Reading mutations in an antibody against a Pedobacter NlpE domain

The starting design is an antibody Fv, made of VH and VL chains, modelled against an NlpE C-terminal OB domain-containing protein from Pedobacter.

Target sequence: MCTRKKLVCVVLLAMGLLWACSGNKGSEQEKGKSLTLKGLYSYGPEVKSFTDCDEGREYWVADSAKNLELEYTNLGFEKPYTPVYIEVECHLVKSDTTTVTGGYDSTMVVTKVLKMSKEIPEGPCNQ

Starting design: VH: QVQLKQSDAELVKPGASVKISCKASGYEFDDPLVHWVKQKPEQGLDWIGYIIIDFGRAKYNEKFKDKVTLTADKSSSTASMHLNSLTSEDSAVYFCKRSHEDVDYWGQGTTLTVSS VL: DILMTQSHKFMSTSVGDRVSITCKASQDIEDGLAWYQQKPGRSPKVLIYSASVRHTGVPDRFTGSGSGTDFTLTISNVQSEDLTDYFCQQSLIGRDTFGVGTKLELK

A model of the two together, with the target as the first chain:
């Protein structure tokens, strides 16, 4: 039996309900600015984190794409938290102060996985 | 039997540094994350932080960030907590804690006494 | 941080009685709560995890209940060895927080 260990993220599940109304969609299009980030992803029972290796900043990770954790698991590591290189589309939200994870100021909401690799490229992530 | 064995009690002088160790025995834990907890007499428990043994990555409670350094030796499956610049406020029992099959196991505790 | 509140620091009971110890979380933690017993000079011993699952070897007289924010540890047929400290814990977000504890004493 496991202790449920989850982050209550301020993730607005943007259910993409497109209205049949063809002239009024400006405000919904202004939500969430998409970013592309590259770095190291670690996943396990208690922690889901991403490190931007250029800046050293760490984020809690919410898998809105719903395939990030699956792709990681399919790599078949024996040990949780083995870091892998990823490139993702995401947006950043401030972590909820009522559910703050220890030391993470922001949550990275991953919306698309562009790349996941066991092989860490030469550069700031492998130093 | 899954067990966490901590190093022996320490009696040290103010201003000194100390290392408290925590080693798994019996078999390998399936979660490499090691938590550290402080307990002062007649007081509650304070979470210090964790370290991921296999990768040496640590996260700290801000309250302890300048006092504590967590390290790990993967080859011996040993996590260590280093406390610096000791004062009487650091006198406490320190525990390590790890999960196996979603159950938390605690070390026996290491009593640190800081006394002139 | 998720604050864990145990409203009674001390509770008096008699051997053979039923006693209930409460723990309240400052936000919804679903069933992510553990109950520990701690005797003087010893490390915490898990009694209940996932709010209601009794750990192996824990007597049937210990029962956990609740979910969300309100949790209860019930000890039926209190024994003399049960007159010690009990505290709750959550570890929902990679950071542990603990109740201050409730000490059971002989009435």
């Amino acid at each position: 039996m496991c202790t449920r260990k989850k982050l209550v993220c301020v993730v607005l599940l943007a259910m993409g309900l497109l209205w049949a109304c063809s002239g009024n969609k400006g405000s919904e299009q202004e939500k969430g600015k998409s970013l592309t980030l590259k770095g190291l992803y670690s996943y396990g029972p208690e922690v889901k984190s991403f490190t931007d290796c250029d800046e050293g900043r760490e984020y809690w990770v919410a898998d809105s794409a719903k395939n990030l954790e699956l792709e990681y698991t399919n790599l078949g590591f024996e040990k949780p938290y083995t870091p892998v290189y990823i490139e993702v589309e995401c947006h950043l939200v401030k972590s909820d102060t009522t559910t703050v994870t220890g030391g993470y100021d922001s949550t990275m909401v991953v919306t698309k996985v562009l790349k996941m690799s066991k092989e860490i490229p030469e550069g700031p992530c492998n130093q | 039997q899954v067990q966490l064995k901590q190093s022996d009690a320490e009696l040290v002088k103010p201003g000194a540094s100390v290392k408290i160790s925590c080693k798994a025995s019996g078999y390998e834990f399936d979660d490499p994350l090691v938590h550290w907890v402080k307990q002062k007499p007649e007081q509650g428990l304070d979470w210090i932080g964790y370290i991921i043994i296999d990768f040496g990555r640590a996260k700290y409670n801000e309250k302890f960030k300048d006092k504590v350094t967590l390290t790990a030796d993967k080859s011996s499956s040993t996590a260590s907590m280093h406390l610096n610049s000791l004062t009487s406020e650091d006198s406490a029992v320190y525990f390590c804690k790890r999960s196996h099959e979603d159950v938390d196991y605690w070390g026996q505790g290491t009593t640190l006494t800081v006394s002139s | 941080d998720i604050l864990m509140t145990q409203s009674h620091k001390f509770m008096s009971t008699s051997v053979g009685d039923r006693v209930s110890i409460t723990c309240k979380a400052s936000q919804d933690i679903e069933d992510g709560l553990a109950w520990y017993q701690q005797k003087p000079g010893r490390s915490p011993k898990v009694l209940i995890y996932s709010a209601s699952v009794r750990h192996t070897g824990v007597p049937d007289r210990f029962t956990g209940s609740g979910s969300g924010t309100d949790f209860t540890l019930t000890i039926s047929n209190v024994q003399s060895e049960d007159l010690t400290d009990y505290f709750c814990q959550q570890s929902l977000i990679g950071r542990d927080t603990f109740g201050v504890g409730t000490k059971l004493e002989l009435k």

Numbering runs sequentially along each chain and follows no antibody scheme. Binder residues carry the label VH or VL, and all others belong to the target. Nothing here is measured in a lab: the structures are computed, and each effect is called from a model's assessment of the interface.

At the start, VH P32, L33, I52 and F55 gather around target Y81. VH H35 hydrogen bonds to target E46, while VH E28 and D54 form salt bridges with target K79. VL reaches the target loop from T99 to G102, and both chains touch the target's N-terminal end. Each candidate is compared with the baseline, the best design so far.

What does R to K at VH position 57 do to target engagement?

Prediction: Probably little, and the baseline stays. In CDR-H2, the arginine forms a salt bridge with target E58 and a hydrogen bond to S42. Lysine keeps the bridge and bonds to target S49 instead. Either positive side chain appears to suit this acidic and polar patch.

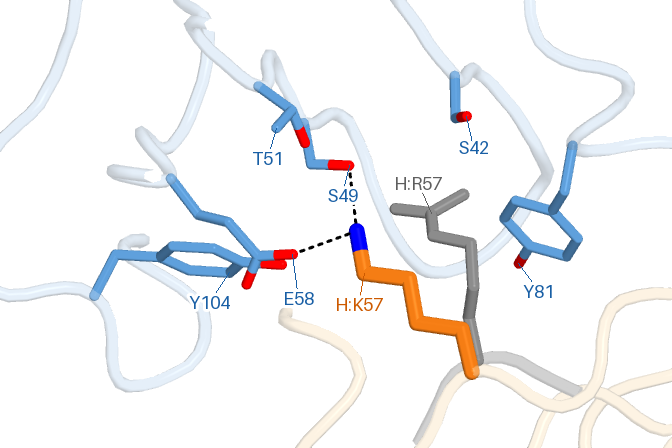
R to K at VH position 57 near target S42, S49 and E58, with the old side chain gray, the new one orange and target residues blue. Only one of the repeated predictions is pictured each time, with dashes for its possible hydrogen bonds; the text follows the consensus of the predictions, so the two can differ.

Is binding preserved, improved or reduced following E to G at VL position 30?

Prediction: Roughly preserved, so the mutation is not kept. This CDR-L1 glutamate has no steady target contact, and glycine only grazes target T98. The pose shifts, trading some VL contacts for others, but the side chain itself seems dispensable.

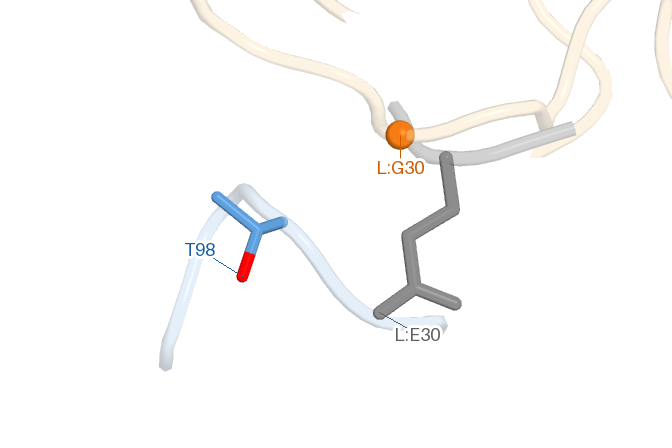
E to G at VL position 30 near target T98, with the old binder laid onto the new pose.

Is P to I at VH position 32 any cause for concern?

Prediction: Yes, binding is expected to worsen, and the baseline stands. The CDR-H1 proline rests against target P80 and Y81, whereas with isoleucine the model finds no reliable placement. Both residues are nonpolar, so proline's compact ring or its restraint on the backbone may be what matters.

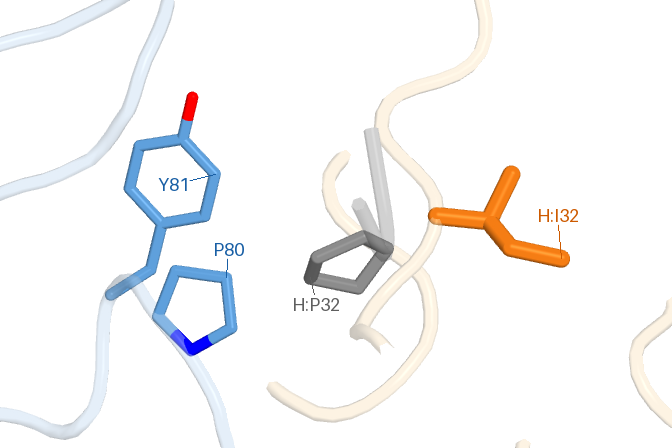
P to I at VH position 32, with target P80 and Y81.

What is the expected binding outcome of S to K at VH position 99?

Prediction: Probably improved binding, and this candidate becomes the baseline. The CDR-H3 serine only brushes target K5 and E46, while lysine lies against E46. A long, positive side chain plausibly suits that glutamate, although no salt bridge appears in this model. The pose also shifts, bringing VH L33 against target V47 and VH K59 against target E58.

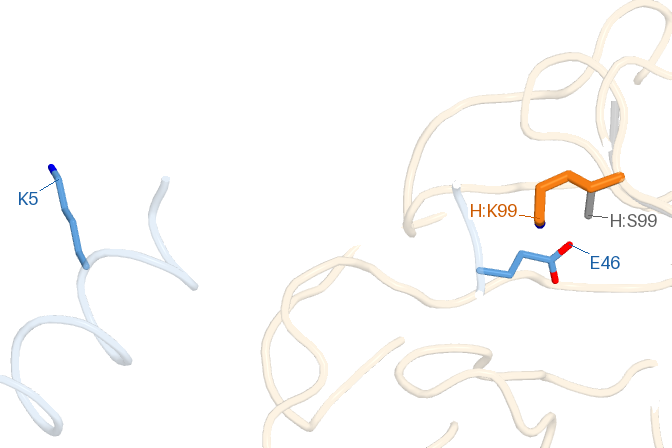
S to K at VH position 99, with target K5 and E46.

Does a candidate with Y to E at VH position 50 and D to E at VL position 28 retain, exceed or fall short of the baseline's binding?

Prediction: It is expected to fall short, and neither mutation is kept. The CDR-H2 tyrosine covers target V47 and hydrogen bonds to Y104, but glutamate hardly reaches V47. The pose moves, and VH K59 loses its salt bridge with target E58. VL position 28 has no steady contact in either form. Replacing an aromatic ring with a charge beside a valine is the likelier cause, though the mutations are not separated.

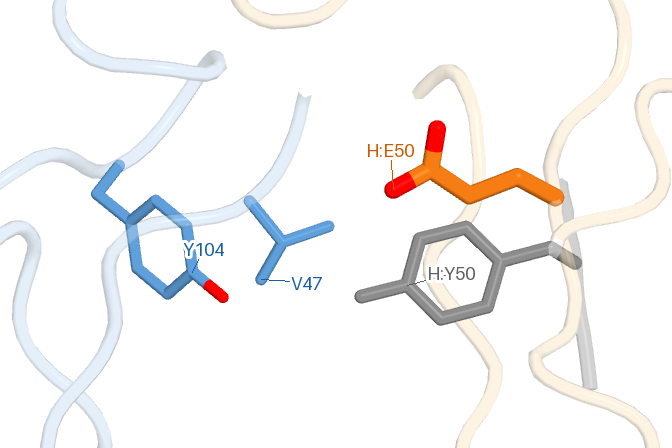
Y to E at VH position 50, with target V47 and Y104.

Can L to A at VH position 33 be regarded as beneficial for engagement?

Prediction: No, it is computed to be strongly detrimental, and the leucine stays. From CDR-H1, it touches target E46, V47 and Y81, spanning two loops. With alanine, no dependable pose emerges. A methyl group is presumably too small to fill the space between them.

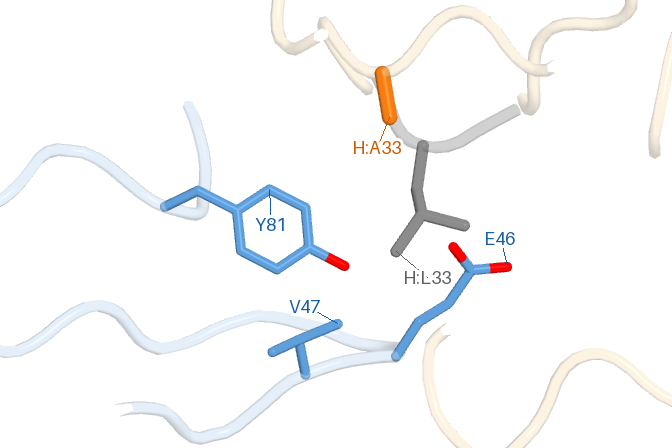
L to A at VH position 33, with target E46, V47 and Y81.

What consequence does I to Q at VL position 93 have for engagement?

Prediction: Probably stronger engagement, so it joins VH K99 in the baseline. The CDR-L3 isoleucine sits against target T101. In a shifted pose, glutamine lies against target W60 and V100, and VH D31 gains a hydrogen bond to target Y81. The longer side chain may help by reaching the broad tryptophan ring.

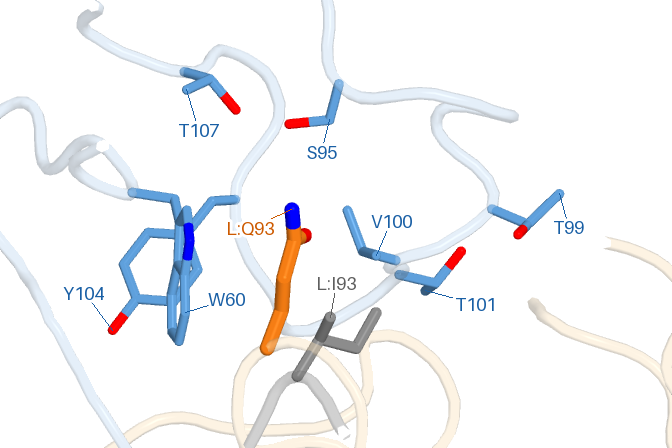
I to Q at VL position 93, with target W60, V100 and T101.

Is binding preserved, improved or reduced following H to N at VH position 35?

Prediction: Reduced in the model, so histidine remains. Both residues hydrogen bond to target E46 from CDR-H1, and elsewhere VH K59 merely loses touch with target G103. These contacts do not readily explain the decline. Keeping a hydrogen bond evidently does not make two side chains equivalent.

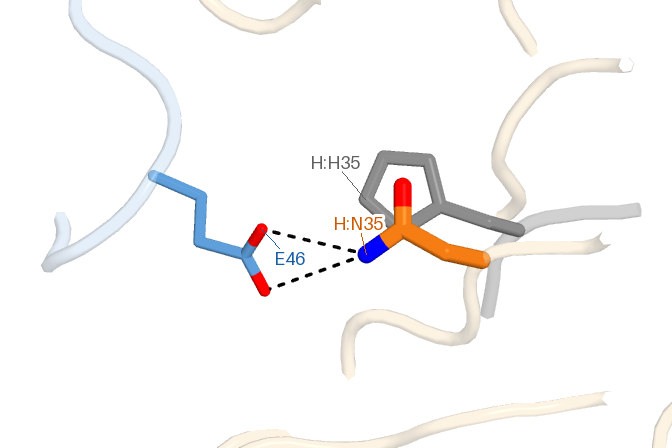
H to N at VH position 35, with target E46.

Is F to Y at VH position 55 any cause for concern?

Prediction: No, it seems to leave modelled binding alone, and the baseline is unchanged. Either ring in CDR-H2 lies across target Y81, T82 and P83. Tyrosine adds a hydrogen bond to T82, and VH E28 regains its salt bridge with target K79, but VH L33 slips off target E46 and V47. Gains and losses may cancel.

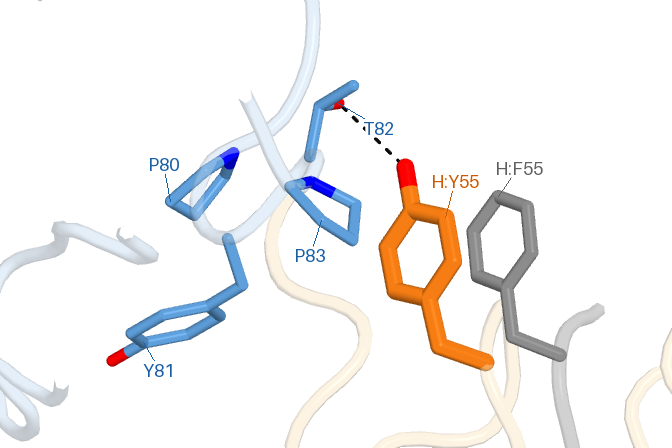
F to Y at VH position 55, with target Y81, T82 and P83.

What is the expected outcome of D to F at VH position 31 together with Q to L at VL position 93?

Prediction: Probably much diminished binding, and both are dropped. Although it sits near the like charge of target E46, the CDR-H1 aspartate touches target P45 and Y81 and hydrogen bonds to the latter. Phenylalanine makes no steady contact. The VL leucine keeps target W60 but gives up V100. Either loss could be responsible, and removing a possible repulsion does not make up for them.

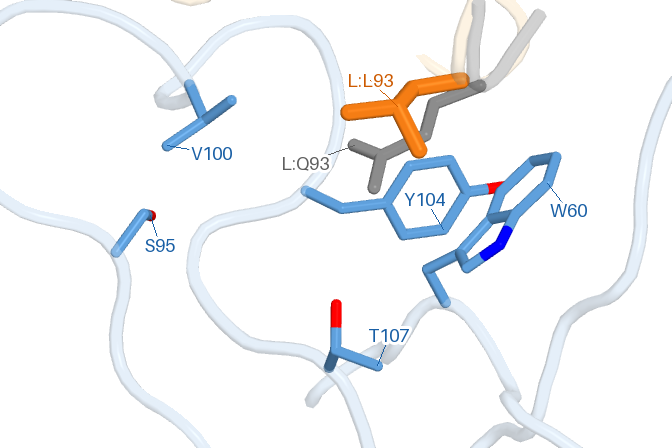
Q to L at VL position 93, with target W60 and V100.

Does a candidate with L to R at VH position 33 and F to L at VH position 55 retain, exceed or fall short of the baseline's binding?

Prediction: It is expected to fall far short and is set aside. Both original residues press against target Y81, and the candidate has no trustworthy pose from which to read new contacts. Arginine may be too long and polar for the leucine's place, while leucine at VH 55 lacks a flat ring. The alanine result makes VH 33 a suspect, without clearing VH 55.

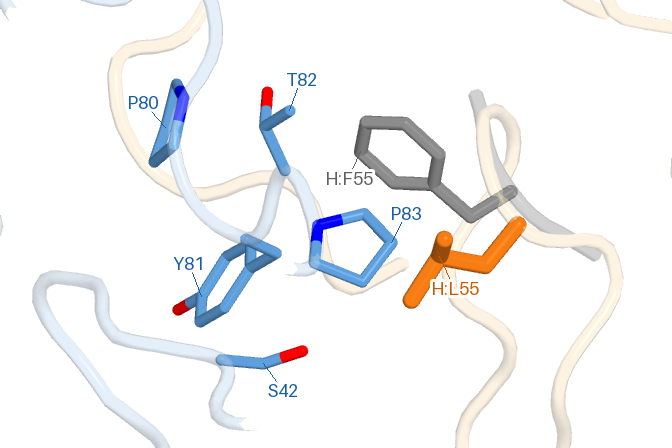
F to L at VH position 55 near target Y81, T82 and P83, with the candidate laid onto the earlier design's pose.

Can I to M at VH position 52 together with Q to F at VL position 93 be regarded as beneficial?

Prediction: Yes, the pair is computed to be beneficial, and both enter the baseline. In CDR-H2, methionine keeps the isoleucine's contact with target Y81 and extends to V47. The VL phenylalanine leaves target V100 and rests on W60, a natural pairing of aromatic side chains. As the pose shifts, VH K99 forms a salt bridge with target E46 and VH E28 with target K79, while VH D31 and Y50 lose hydrogen bonds. This candidate alone cannot divide the credit.

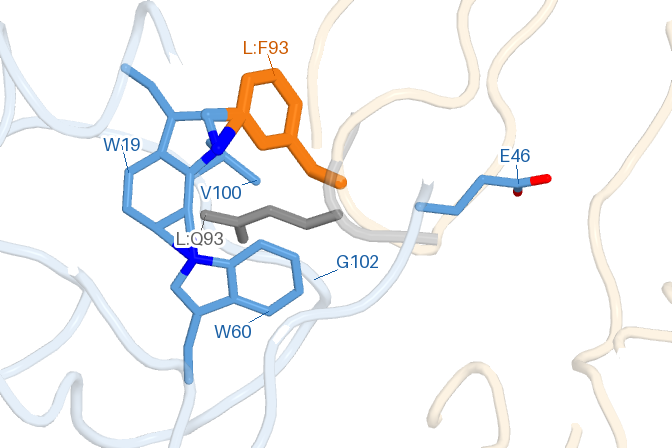
Q to F at VL position 93 near target E46, W60 and V100, with the old binder laid onto the new pose.

What does F back to Q at VL position 93 do to engagement?

Prediction: Probably weakens it, so phenylalanine stays. Glutamine still touches target W60 and makes a backbone hydrogen bond with E46, but the salt bridge from VH K99 to target E46 disappears. Since VH M52 is retained, this isolates a benefit of phenylalanine, perhaps through a better fit on W60 and a pose that supports the bridge.

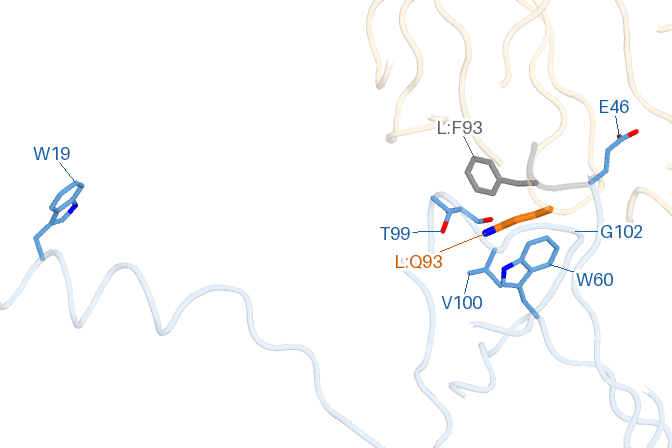
F to Q at VL position 93, with target E46, W60 and V100.

Is binding preserved, improved or reduced following K to Y at VH position 59 and D to R at VL position 28?

Prediction: Greatly reduced in the model, and neither is kept. The CDR-H2 lysine forms a salt bridge with target E58 and touches Y104. Tyrosine keeps Y104 and hydrogen bonds to the backbone of target G103, but cannot pair charges with E58. VL position 28 again makes no steady contact. The lost bridge is a plausible cause, though an indirect effect of the arginine remains possible.

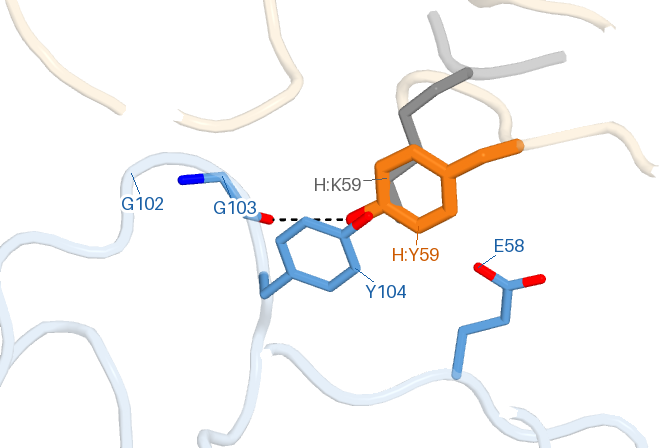
K to Y at VH position 59, with target E58, G103 and Y104.

Is M back to I at VH position 52, combined with F to Y at VH position 55, any cause for concern?

Prediction: No, modelled binding is about the same, and the baseline holds. Isoleucine keeps target Y81 and gives up V47, while tyrosine again adds a hydrogen bond to target T82. Because tyrosine was neutral by itself earlier, this suggests that methionine contributes little and that VL F93 supplied most of their joint gain.

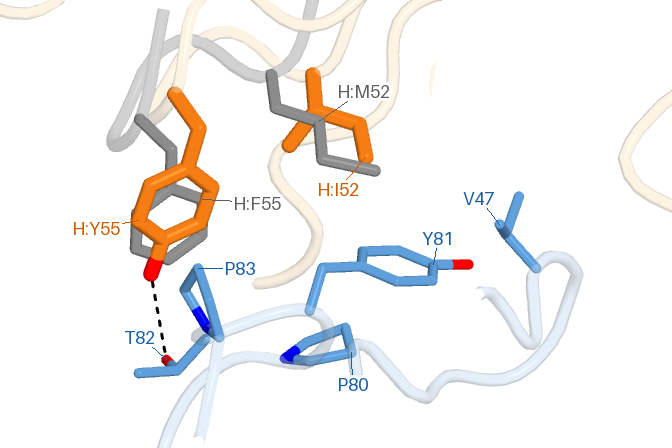
M to I at VH position 52 and F to Y at VH position 55, with target V47, Y81, T82 and P83.

What is the expected outcome of F to Y at VH position 55 together with F to Q at VL position 93?

Prediction: Probably diminished binding, so both phenylalanines remain. Tyrosine keeps the ring's contacts and adds hydrogen bonding to target T82, including its backbone. Glutamine touches target W60 and V100 and bonds to the backbone at E46 and T101. Yet VH K99 again loses its salt bridge with target E46. The decline resembles that with glutamine alone, so extra hydrogen bonds apparently cannot replace the ring at VL 93.

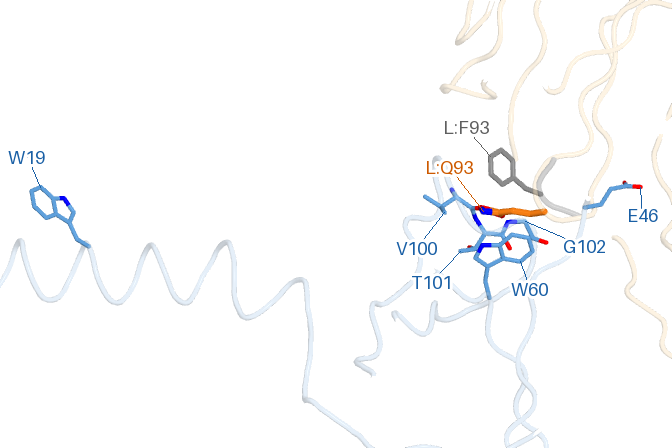
F to Q at VL position 93, with target E46, W60, V100 and T101.

The best design overall carries I to M at VH position 52, S to K at VH position 99 and I to F at VL position 93. It is predicted to bind far better than the starting design, although confidence in its interface is only moderate.

Final design: VH: QVQLKQSDAELVKPGASVKISCKASGYEFDDPLVHWVKQKPEQGLDWIGYIMIDFGRAKYNEKFKDKVTLTADKSSSTASMHLNSLTSEDSAVYFCKRKHEDVDYWGQGTTLTVSS VL: DILMTQSHKFMSTSVGDRVSITCKASQDIEDGLAWYQQKPGRSPKVLIYSASVRHTGVPDRFTGSGSGTDFTLTISNVQSEDLTDYFCQQSLFGRDTFGVGTKLELK

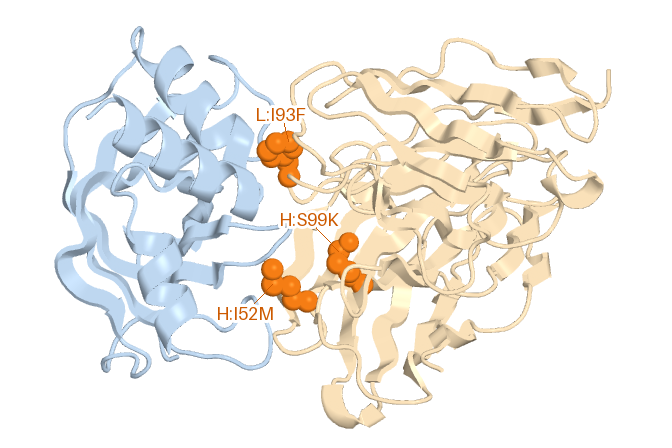
The whole final complex, with the target pale blue, the binder pale orange and the side chains that differ from the start shown as orange spheres.

For this target, the predictions favor a close nonpolar fit around Y81 and V47: proline at VH 32, leucine at VH 33, isoleucine or methionine at VH 52, and phenylalanine or tyrosine at VH 55. At target E46 they favor lysine at VH 99 and histidine at VH 35, and against target W60, phenylalanine at VL 93. VH 57 accepts either arginine or lysine near target E58, and VH E28 and D54 complement target K79. Paired mutations give less certain support for keeping VH D31, Y50 and K59.

The predictions argue against shrinking VH L33, swapping VH P32 for isoleucine or VH H35 for asparagine, and trading the ring at VL 93 for glutamine's hydrogen bonds. More tentatively, they discourage putting a charge at VH 33 or 50 and removing the one at VH 59.